The target is a SnoaL-like domain-containing protein: MSAGEQTPEELETLLEDAVLLGDAMAVARLFEPGGLLVDDGAARQLRGRAEIQQAAVWRRGYLGEPRRVLQAGDIALLLGPGVVNVVHRDADGTWRYAICVVAEANSD

The starting binder is a nanobody: QVQLQESGGGLVQAGGSLRLSCAASGSISSFNAMTWYRQAPGKQREWVATMVFDGTTYYASSVEGRFTLSRDNAKNTVYLQMNSLKPEDTAVYYCNLVDSRRDYWGQGTQVTVSS

Backbone model:
């Protein structure tokens, strides 16, 4: 198994792909079971895969500016203007969102 | 418009403690994250610690166990308690705030740890 196949950056690419395809189940599986999706500056929060799958509204906001990647072991932070994503590497070696913030940068 | 003001830096002996403050002024509706970075002369800026909006904290391995973030919601201020300071902690410490639309930086506060 290649140890470098999935990184925090690759997780962000997978999210982008799933959103573009309209694949809500694929989006939800990129989150931890108790993961949190924050929309539009915390105006709305969806917690857990079921809520995310059923109610997330996705725009091309995920095409925002490059993120700073701050990693400490199995935890990484992806920071940028209007964006804070917290991602964890699970016991199976896969990175998943604990928190994903969807910014409104594209609409403005 | 948010403006950030760091304070609490200074000179301290190795093994000592300091508490840095990052106070946000101006109007904010919420923040997504508040982060401390530091930069020593001749070195790249280094991540120190981050508090996200739900109060969860994350630390760089070089400071974990010695530094603690906290928040005073009434004062809209985040604190960095720095214990067991080492000469290697000497740097200018910068506060960064990320809200829903942009990030903001303070001007920095000097921390000097003498042996």
């Amino acid at each position: 198994m290649s140890a470098g196949e999935q990184t925090p950056e690759e997780l962000e690419t997978l999210l982008e792909d799933a959103v573009l395809l309209g694949d809500a189940m694929a989006v939800a599986r990129l989150f931890e079971p108790g993961g949190l999706l924050v929309d539009d500056g915390a105006a709305r929060q969806l917690r857990g895969r079921a809520e995310i799958q059923q109610a997330a509204v996705w725009r091309r906001g995920y095409l925002g500016e490059p993120r700073r990647v701050l990693q400490a072991g199995d935890i990484a932070l992806l920071l940028g203007p209007g964006v804070v994503n917290v991602v964890h590497r699970d016991a199976d070696g896969t990175w998943r969102y604990a928190i994903c913030v969807v910014a409104e940068a594209n609409s403005d | 418009q948010v403006q950030l003001q760091e304070s609490g830096g200074g000179l301290v002996q190795a093994g000592g403690s300091l508490r840095l403050s990052c106070a946000a002024s101006g109007s904010i509706s919420s923040f997504n994250a508040m982060t401390w970075y530091r930069q020593a002369p001749g070195k790249q800026r280094e991540w120190v610690a981050t508090m996200v909006f739900d109060g969860t904290t994350y630390y760089a391995s070089s400071v974990e166990g010695r530094f603690t973030l906290s928040r005073d919601n009434a004062k809209n201020t985040v604190y960095l308690q720095m214990n067991s300071l080492k000469p290697e902690d000497t740097a200018v410490y910068y506060c960064n705030l990320v809200d829903s639309r942009r990030d903001y930086w303070g001007q920095g506060t000097q921390v000097t740890v003498s042996s």

The site is a largely hydrophobic stretch of target strands, including Val38, Leu70, Ile75, Leu77, Val84 and Val86, together with Arg67, Arg68 and a loop at Pro81 and Gly82. Numbering is sequential along each chain, not an antibody scheme, and mutations are always in the binder. All structures and binding effects here are computed, not measured.

## Round 1

Problem: Predict the effect of S100D on complex formation.

Solution: It is predicted to be strongly disfavoured. Binder Ser100, in CDR3, only grazes target Gly82 and Ala103, yet aspartate leaves no reliable pose. Repulsion from target Asp40 is one possible cause. The starting design stays.

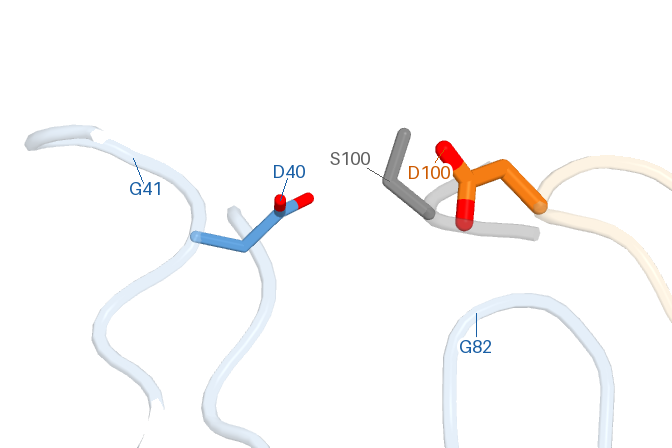
S100D, with the old side chain gray, the new one orange, and target Asp40, Gly41 and Gly82 blue. Here and below, any dashes link polar atoms that lie close in one sampled model; the text counts only contacts that most of the models share.

## Round 2

Problem: Does F53N favour binding or disfavour it?

Solution: It is predicted to disfavour it heavily, and is dropped. Binder Phe53, in CDR2, rests against target Val38 and Ile99. Small, polar asparagine probably cannot cover this greasy patch, and no convincing complex emerges.

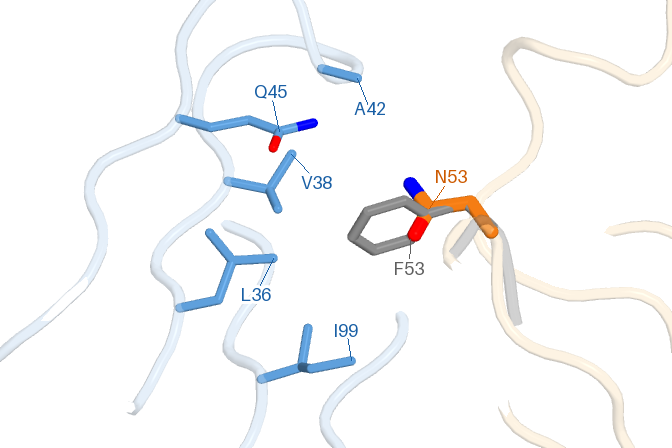
F53N overlaid on the earlier pose, near target Leu36, Val38 and Ile99.

## Round 3

Problem: Categorise Y58S+V98T+D99T+S100N: affinity-enhancing, affinity-reducing or affinity-neutral.

Solution: Sharply affinity-reducing in the prediction, so it is discarded. Binder Tyr58 in CDR2 ordinarily covers target Ile75, Leu77 and Val86. In CDR3, Asp99 makes a backbone hydrogen bond with target Gly82, while its neighbours touch lightly. The variant has no dependable pose, and no single mutation can be blamed.

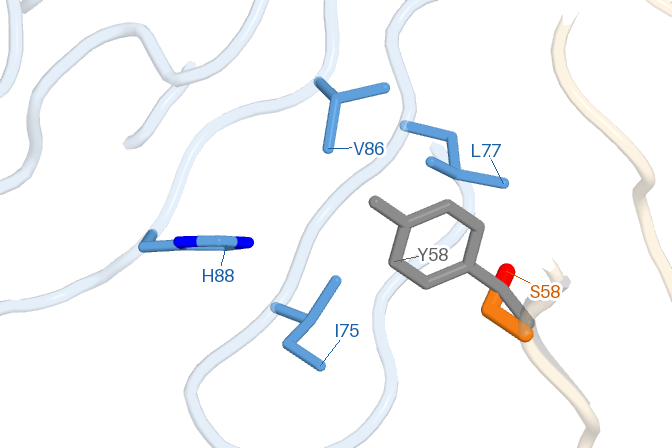
Y58S overlaid on the earlier pose, near target Ile75, Leu77 and Val86.

## Round 4

Problem: Good or bad for binding: Y58M?

Solution: Very bad, as modelled, and not kept. Methionine is hydrophobic, but its flexible chain may be a poor substitute for a flat ring against target Ile75, Leu77 and Val86. The binder cannot be placed with confidence.

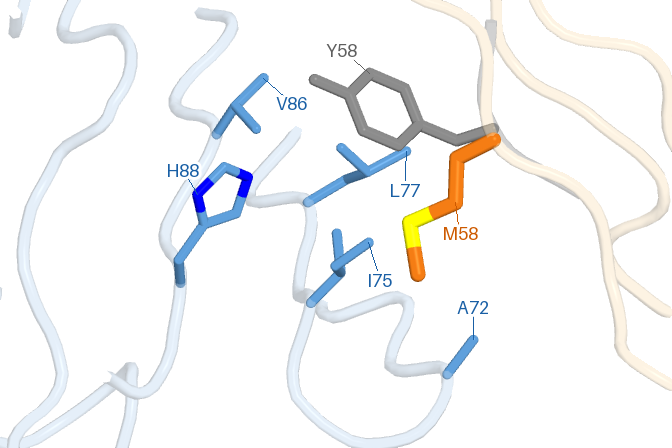
Y58M on the earlier pose, beside target Ile75, Leu77 and Val86.

## Round 5

Problem: Predict how Y58S alone affects complex formation.

Solution: It is predicted to be strongly disfavoured, so tyrosine stays. Serine is presumably too short and polar to cover target Ile75, Leu77 and Val86, and no clear pose results. This mutation could suffice to explain round 3, though its companions there need not be harmless.

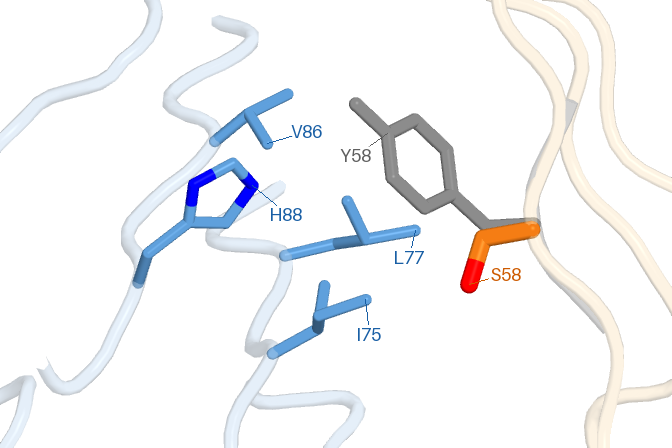
Y58S on the earlier pose, facing target Ile75, Leu77, Val86 and His88.

## Round 6

Problem: Does M34V+V52S+T57S+S100T favour binding or disfavour it?

Solution: It greatly disfavours predicted binding and is set aside. Of the original binder residues, only Val52 in CDR2 packs firmly, against target Val84; Met34 and Thr57 make no steady contact, and Ser100 very little. Losing the valine may explain the uncertain pose, but that change is not isolated.

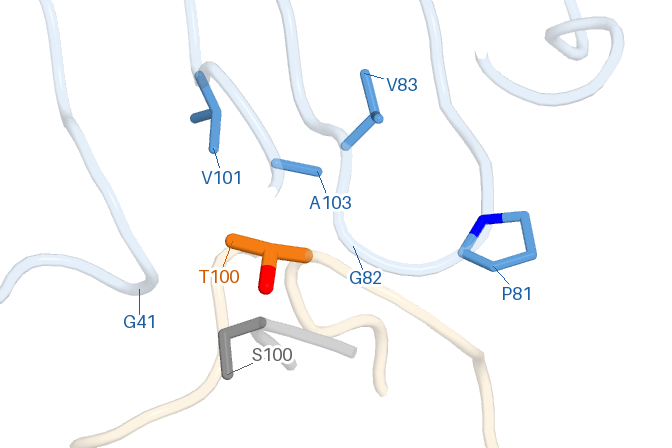
S100T overlaid on the earlier pose, near target Pro81, Gly82 and Ala103.

## Round 7

Problem: Is A33W affinity-enhancing, affinity-reducing or affinity-neutral?

Solution: Severely affinity-reducing, by computation. Binder Ala33, in CDR1, sits against target Val84. There is probably no room for tryptophan, which yields no trustworthy pose. The starting design remains the best design so far.

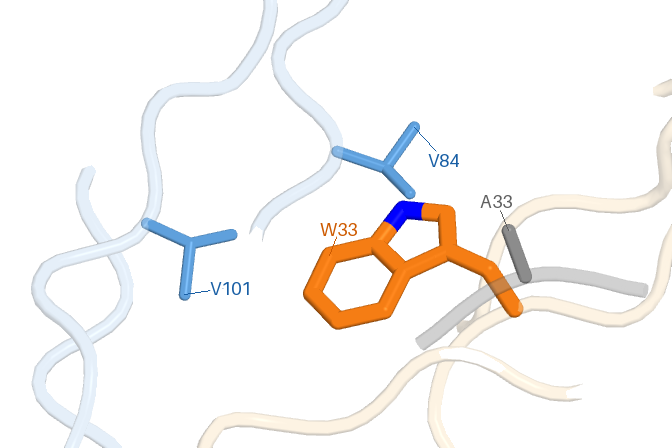
A33W beside target Val84 and Val101.

## Round 8

Problem: Good or bad for binding: R102D?

Solution: Predicted to be very good, and this becomes the best design so far. Binder Arg102, in CDR3, only brushes target Pro81 and Gly82, whereas Asp102 forms a backbone hydrogen bond with that glycine. Binder Arg101 gains a salt bridge to target Glu104, and binder Asp103 settles against target Pro81, although binder Asn32 leaves target Val84.

Since the new hydrogen bond joins two backbones, the side chain probably helps indirectly. It may reshape the loop, or relieve repulsion from target Arg67 and Arg68.

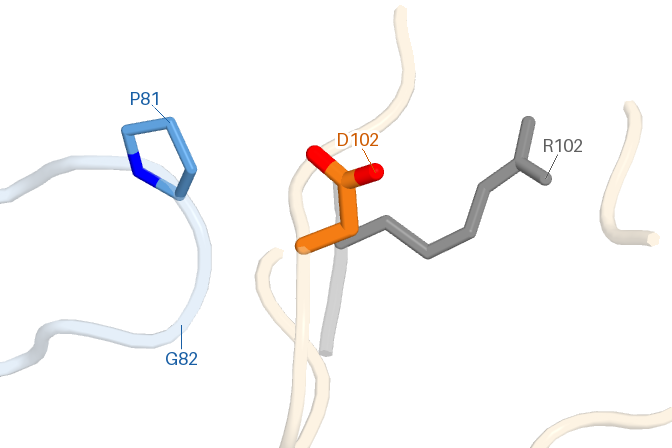
R102D beside target Pro81 and Gly82.

## Round 9

Problem: Predict the effect of V52D+V98I+S100I+D102R on complex formation.

Solution: It is predicted to be heavily disfavoured, and the R102D design stands. The set reverses the previous gain and puts a charge where binder Val52 skims target Val84 and Val86. It also alters binder Val98, which meets target Gly82 and Val84, and binder Ser100, now against target Asp40. No reliable pose remains; the reversal and the charge are both plausible causes.

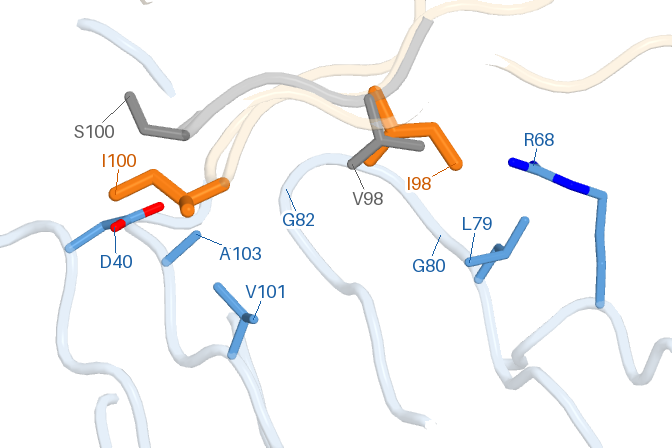
V98I+S100I overlaid on the earlier pose, near target Asp40, Leu79 and Ala103.

## Round 10

Problem: Does D54V+Y58M+S100K+R101S favour binding or disfavour it?

Solution: It is expected to disfavour it strongly, and is dropped. Binder Asp54 hardly reaches target Ile99, but the set also removes the ring on target Ile75 and Leu77, the serine beside target Asp40 and the arginine paired with target Glu104. The pose is unresolved. Y58M, already costly alone, is a likely contributor.

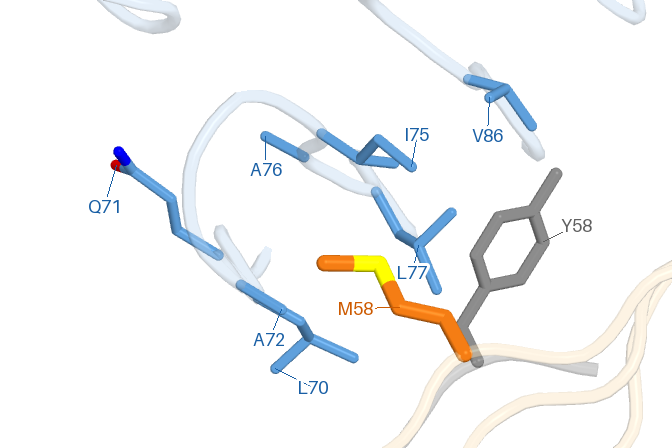
Y58M on the earlier pose, near target Leu70, Ile75 and Leu77.

## Round 11

Problem: Categorise T50N+D99E+S100G+R101S by its effect on affinity.

Solution: Predicted to be markedly affinity-reducing, so nothing is kept. Binder Thr50, in CDR2, lies on target Leu77, where asparagine may be too polar. CDR3 loses its arginine partner for target Glu104, and glycine may loosen the loop. These effects cannot be separated, and no credible pose is found.

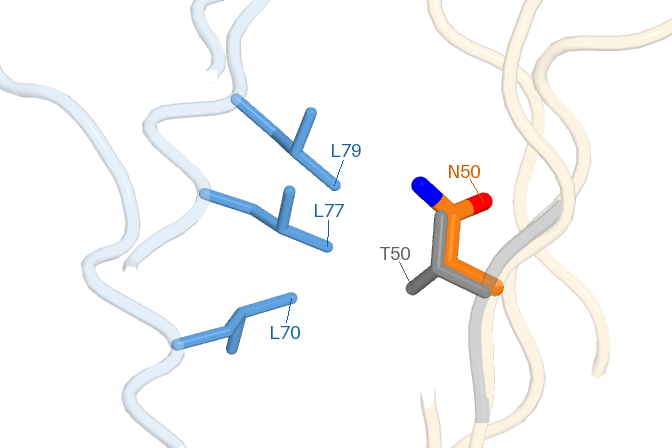
T50N overlaid on the earlier pose, near target Leu70, Leu77 and Leu79.

## Round 12

Problem: Good or bad for binding: S100I?

Solution: Very bad in the prediction, leaving the R102D design in place. Binder Ser100 lies against target Asp40 and shares a backbone hydrogen bond with target Glu104. Bulky, branched isoleucine may not fit this arrangement of the loop, and the pose becomes uncertain.

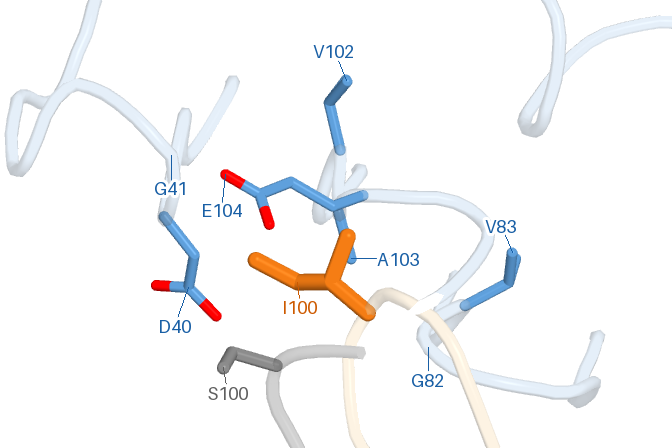
S100I on the earlier pose, near target Asp40, Ala103 and Glu104.

## Round 13

Problem: Predict the effect of F31I+T57S+V98I+S100I on complex formation.

Solution: It is predicted to be favoured, and all four mutations join R102D in the best design so far. In CDR1, Ile31 packs against target Val38 and Val101, whereas binder Phe31 has no steady contact. Binder position 98 shifts from target Gly82 and Val84 to Leu79 and Gly80, and binder Ile100 meets target Asp40 and Ala103. Position 57 still has no lasting contact.

Elsewhere, binder Phe53 adds target Leu36 and Val84, and binder Asp54 packs against target Ile99, while the salt bridge to target Glu104 is lost. Broader hydrophobic packing plausibly outweighs that loss, but no one mutation earns the credit. S100I is harmful alone in round 12, so its effect seems to depend on its companions.

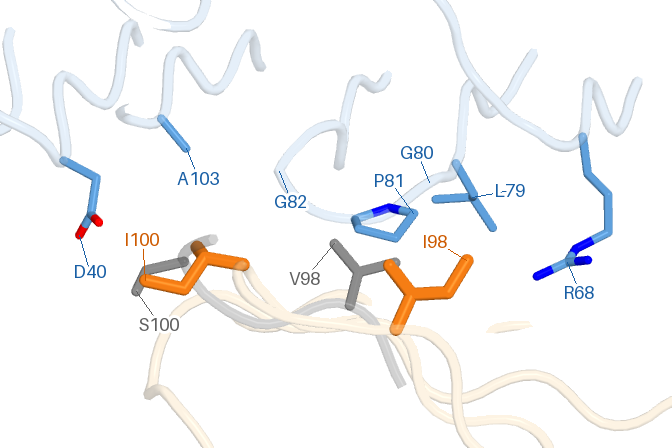
V98I+S100I with target Asp40, Leu79, Gly80 and Ala103.

## Round 14

Problem: Does D99N favour binding or disfavour it?

Solution: Neither, it seems from the prediction, so binder Asp99 stays. Its backbone hydrogen bond with target Gly82 disappears with asparagine, as does the contact between binder Ile98 and target Leu79. These losses do not explain the unchanged outcome; perhaps neither contact is essential.

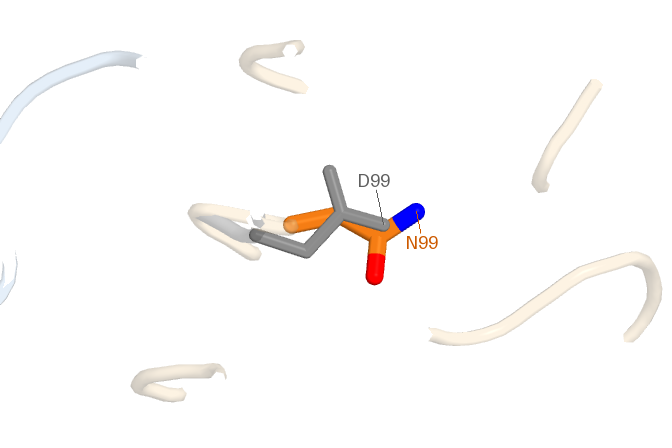
D99N, with no target residue close enough to be drawn.

## Round 15

Problem: Categorise I98N: affinity-enhancing, affinity-reducing or affinity-neutral.

Solution: Strongly affinity-reducing, as computed, and not kept. Binder Ile98 nestles against target Leu79 and Gly80. An amide there would probably shed water without finding hydrogen-bond partners, and the variant has no dependable pose.

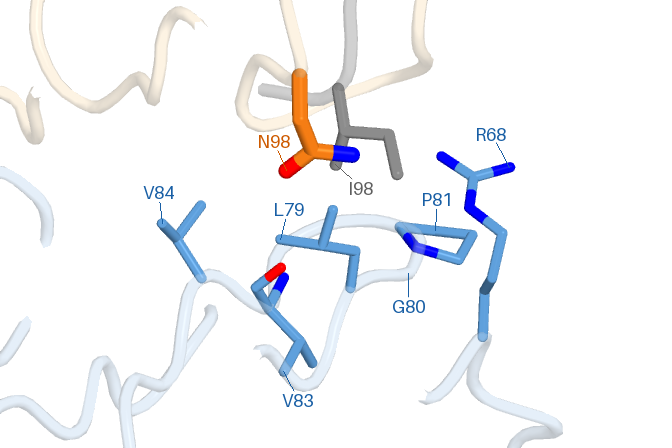
I98N near target Leu79, Gly80 and Val84.

## Round 16

Problem: Good or bad for binding: I31S+Y59L+D99S+D103L?

Solution: Predicted to be very bad, and discarded. The set removes the isoleucine on target Val38 and Val101, and the aspartate forming salt bridges with target Arg67 and Arg68. Either loss could explain the lack of a clear pose. Binder Tyr59 merely grazes target Ala72, and position 99 tolerates asparagine, so those changes are weaker suspects.

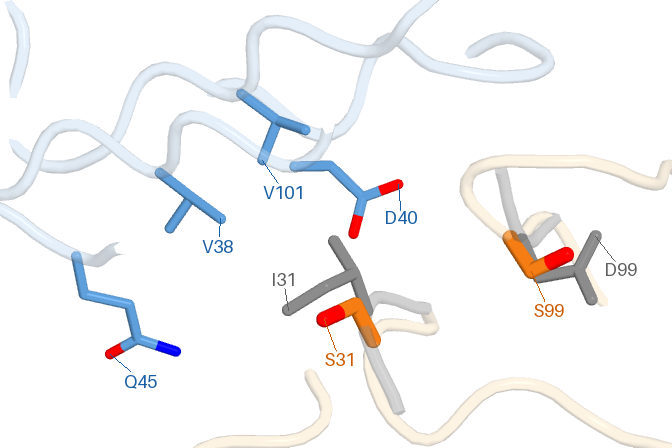
I31S+D99S overlaid on the earlier pose, near target Val38, Asp40 and Val101.

## Round 17

Problem: Predict how Y58R affects complex formation.

Solution: It is predicted to be greatly disfavoured, and tyrosine is retained. Arginine brings a charge to the patch formed by target Ile75, Leu77 and Val86, where burial is probably costly. No convincing complex emerges.

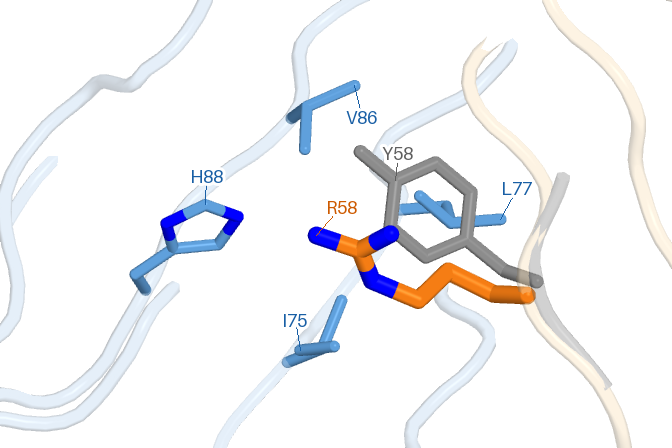
Y58R on the earlier pose, facing target Ile75, Leu77 and Val86.

## Round 18

Problem: Does Y58V favour binding or disfavour it?

Solution: It sharply disfavours modelled binding and is dropped. Valine is nonpolar but probably too short to span target Ile75, Leu77 and Val86, and the binder cannot be placed reliably. As with methionine, hydrophobicity alone seems insufficient.

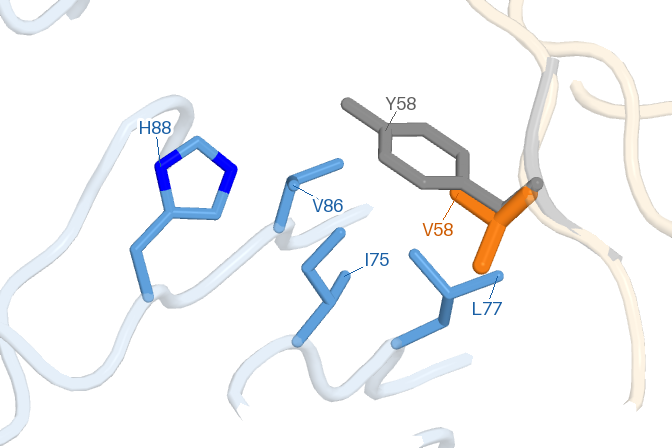
Y58V on the earlier pose, beside target Ile75, Leu77 and Val86.

## Round 19

Problem: Categorise Y58F+I98V+D99I+D102Y by its effect on affinity.

Solution: Predicted to be strongly affinity-reducing, so it is not adopted. The binder takes a different pose, with its Phe58 on target Leu70 to Ala72 and Ile75 to Leu77. CDR3 leaves target Leu79 to Gly82: binder Val98 only skims target Leu36, Val38 and Ile99, binder Ile99 forms a backbone hydrogen bond to target Gln45, and binder Tyr102 hardly makes contact. The displaced loop may be responsible, so Y58F itself cannot be judged.

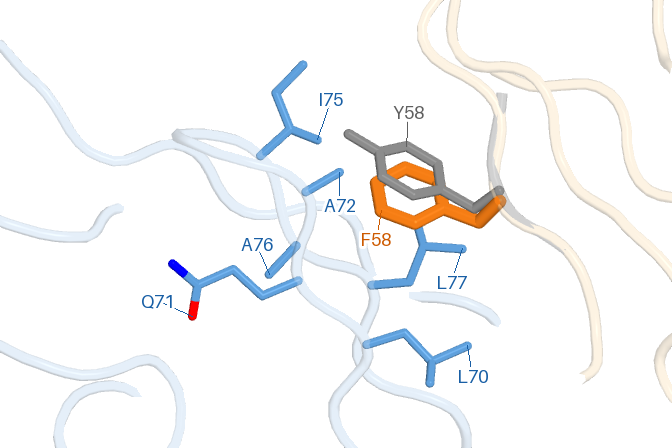
Y58F, with the old binder laid onto the new pose, near target Leu70, Ile75 and Leu77.

## The resulting design

The best design overall comes from round 13 and carries F31I+T57S+V98I+S100I+R102D: QVQLQESGGGLVQAGGSLRLSCAASGSISSINAMTWYRQAPGKQREWVATMVFDGTSYYASSVEGRFTLSRDNAKNTVYLQMNSLKPEDTAVYYCNLIDIRDDYWGQGTQVTVSS

It is predicted to bind far better than the starting design, with moderate confidence in the modelled interface.

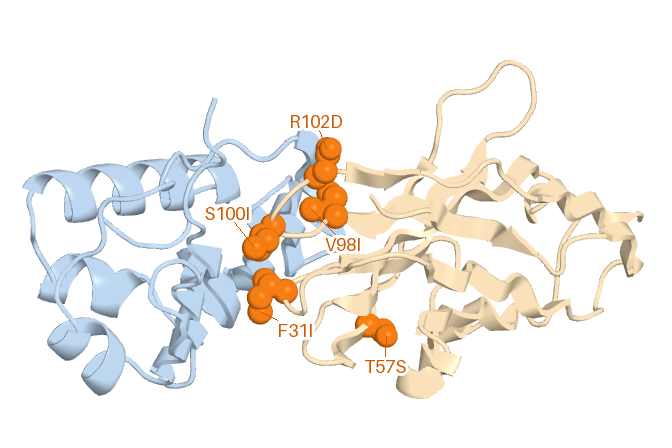
The whole complex, with the target pale blue, the binder pale orange and side chains that differ from the start as orange spheres.

## What this target wants

The predictions favour broad hydrophobic cover of the target strands. Two binder aromatics stand out: Tyr58 over target Ile75, Leu77 and Val86, and Phe53 over target Leu36, Val38, Val84, Ile99 and Val101. Binder Trp47, Thr50 and Val52 extend the packing. Isoleucines at binder positions 31, 98 and 100 are favoured as part of a combination.

Near target Arg67 and Arg68, the predictions favour an acidic CDR3. Binder Asp103 supplies the salt bridges, aspartate outperforms arginine at 102, and framework Tyr37 adds a hydrogen bond to target Arg68.

They weigh against nonaromatic replacements at binder position 58, asparagine at 53 or 98, tryptophan's bulk at 33, and aspartate or isoleucine introduced alone at 100.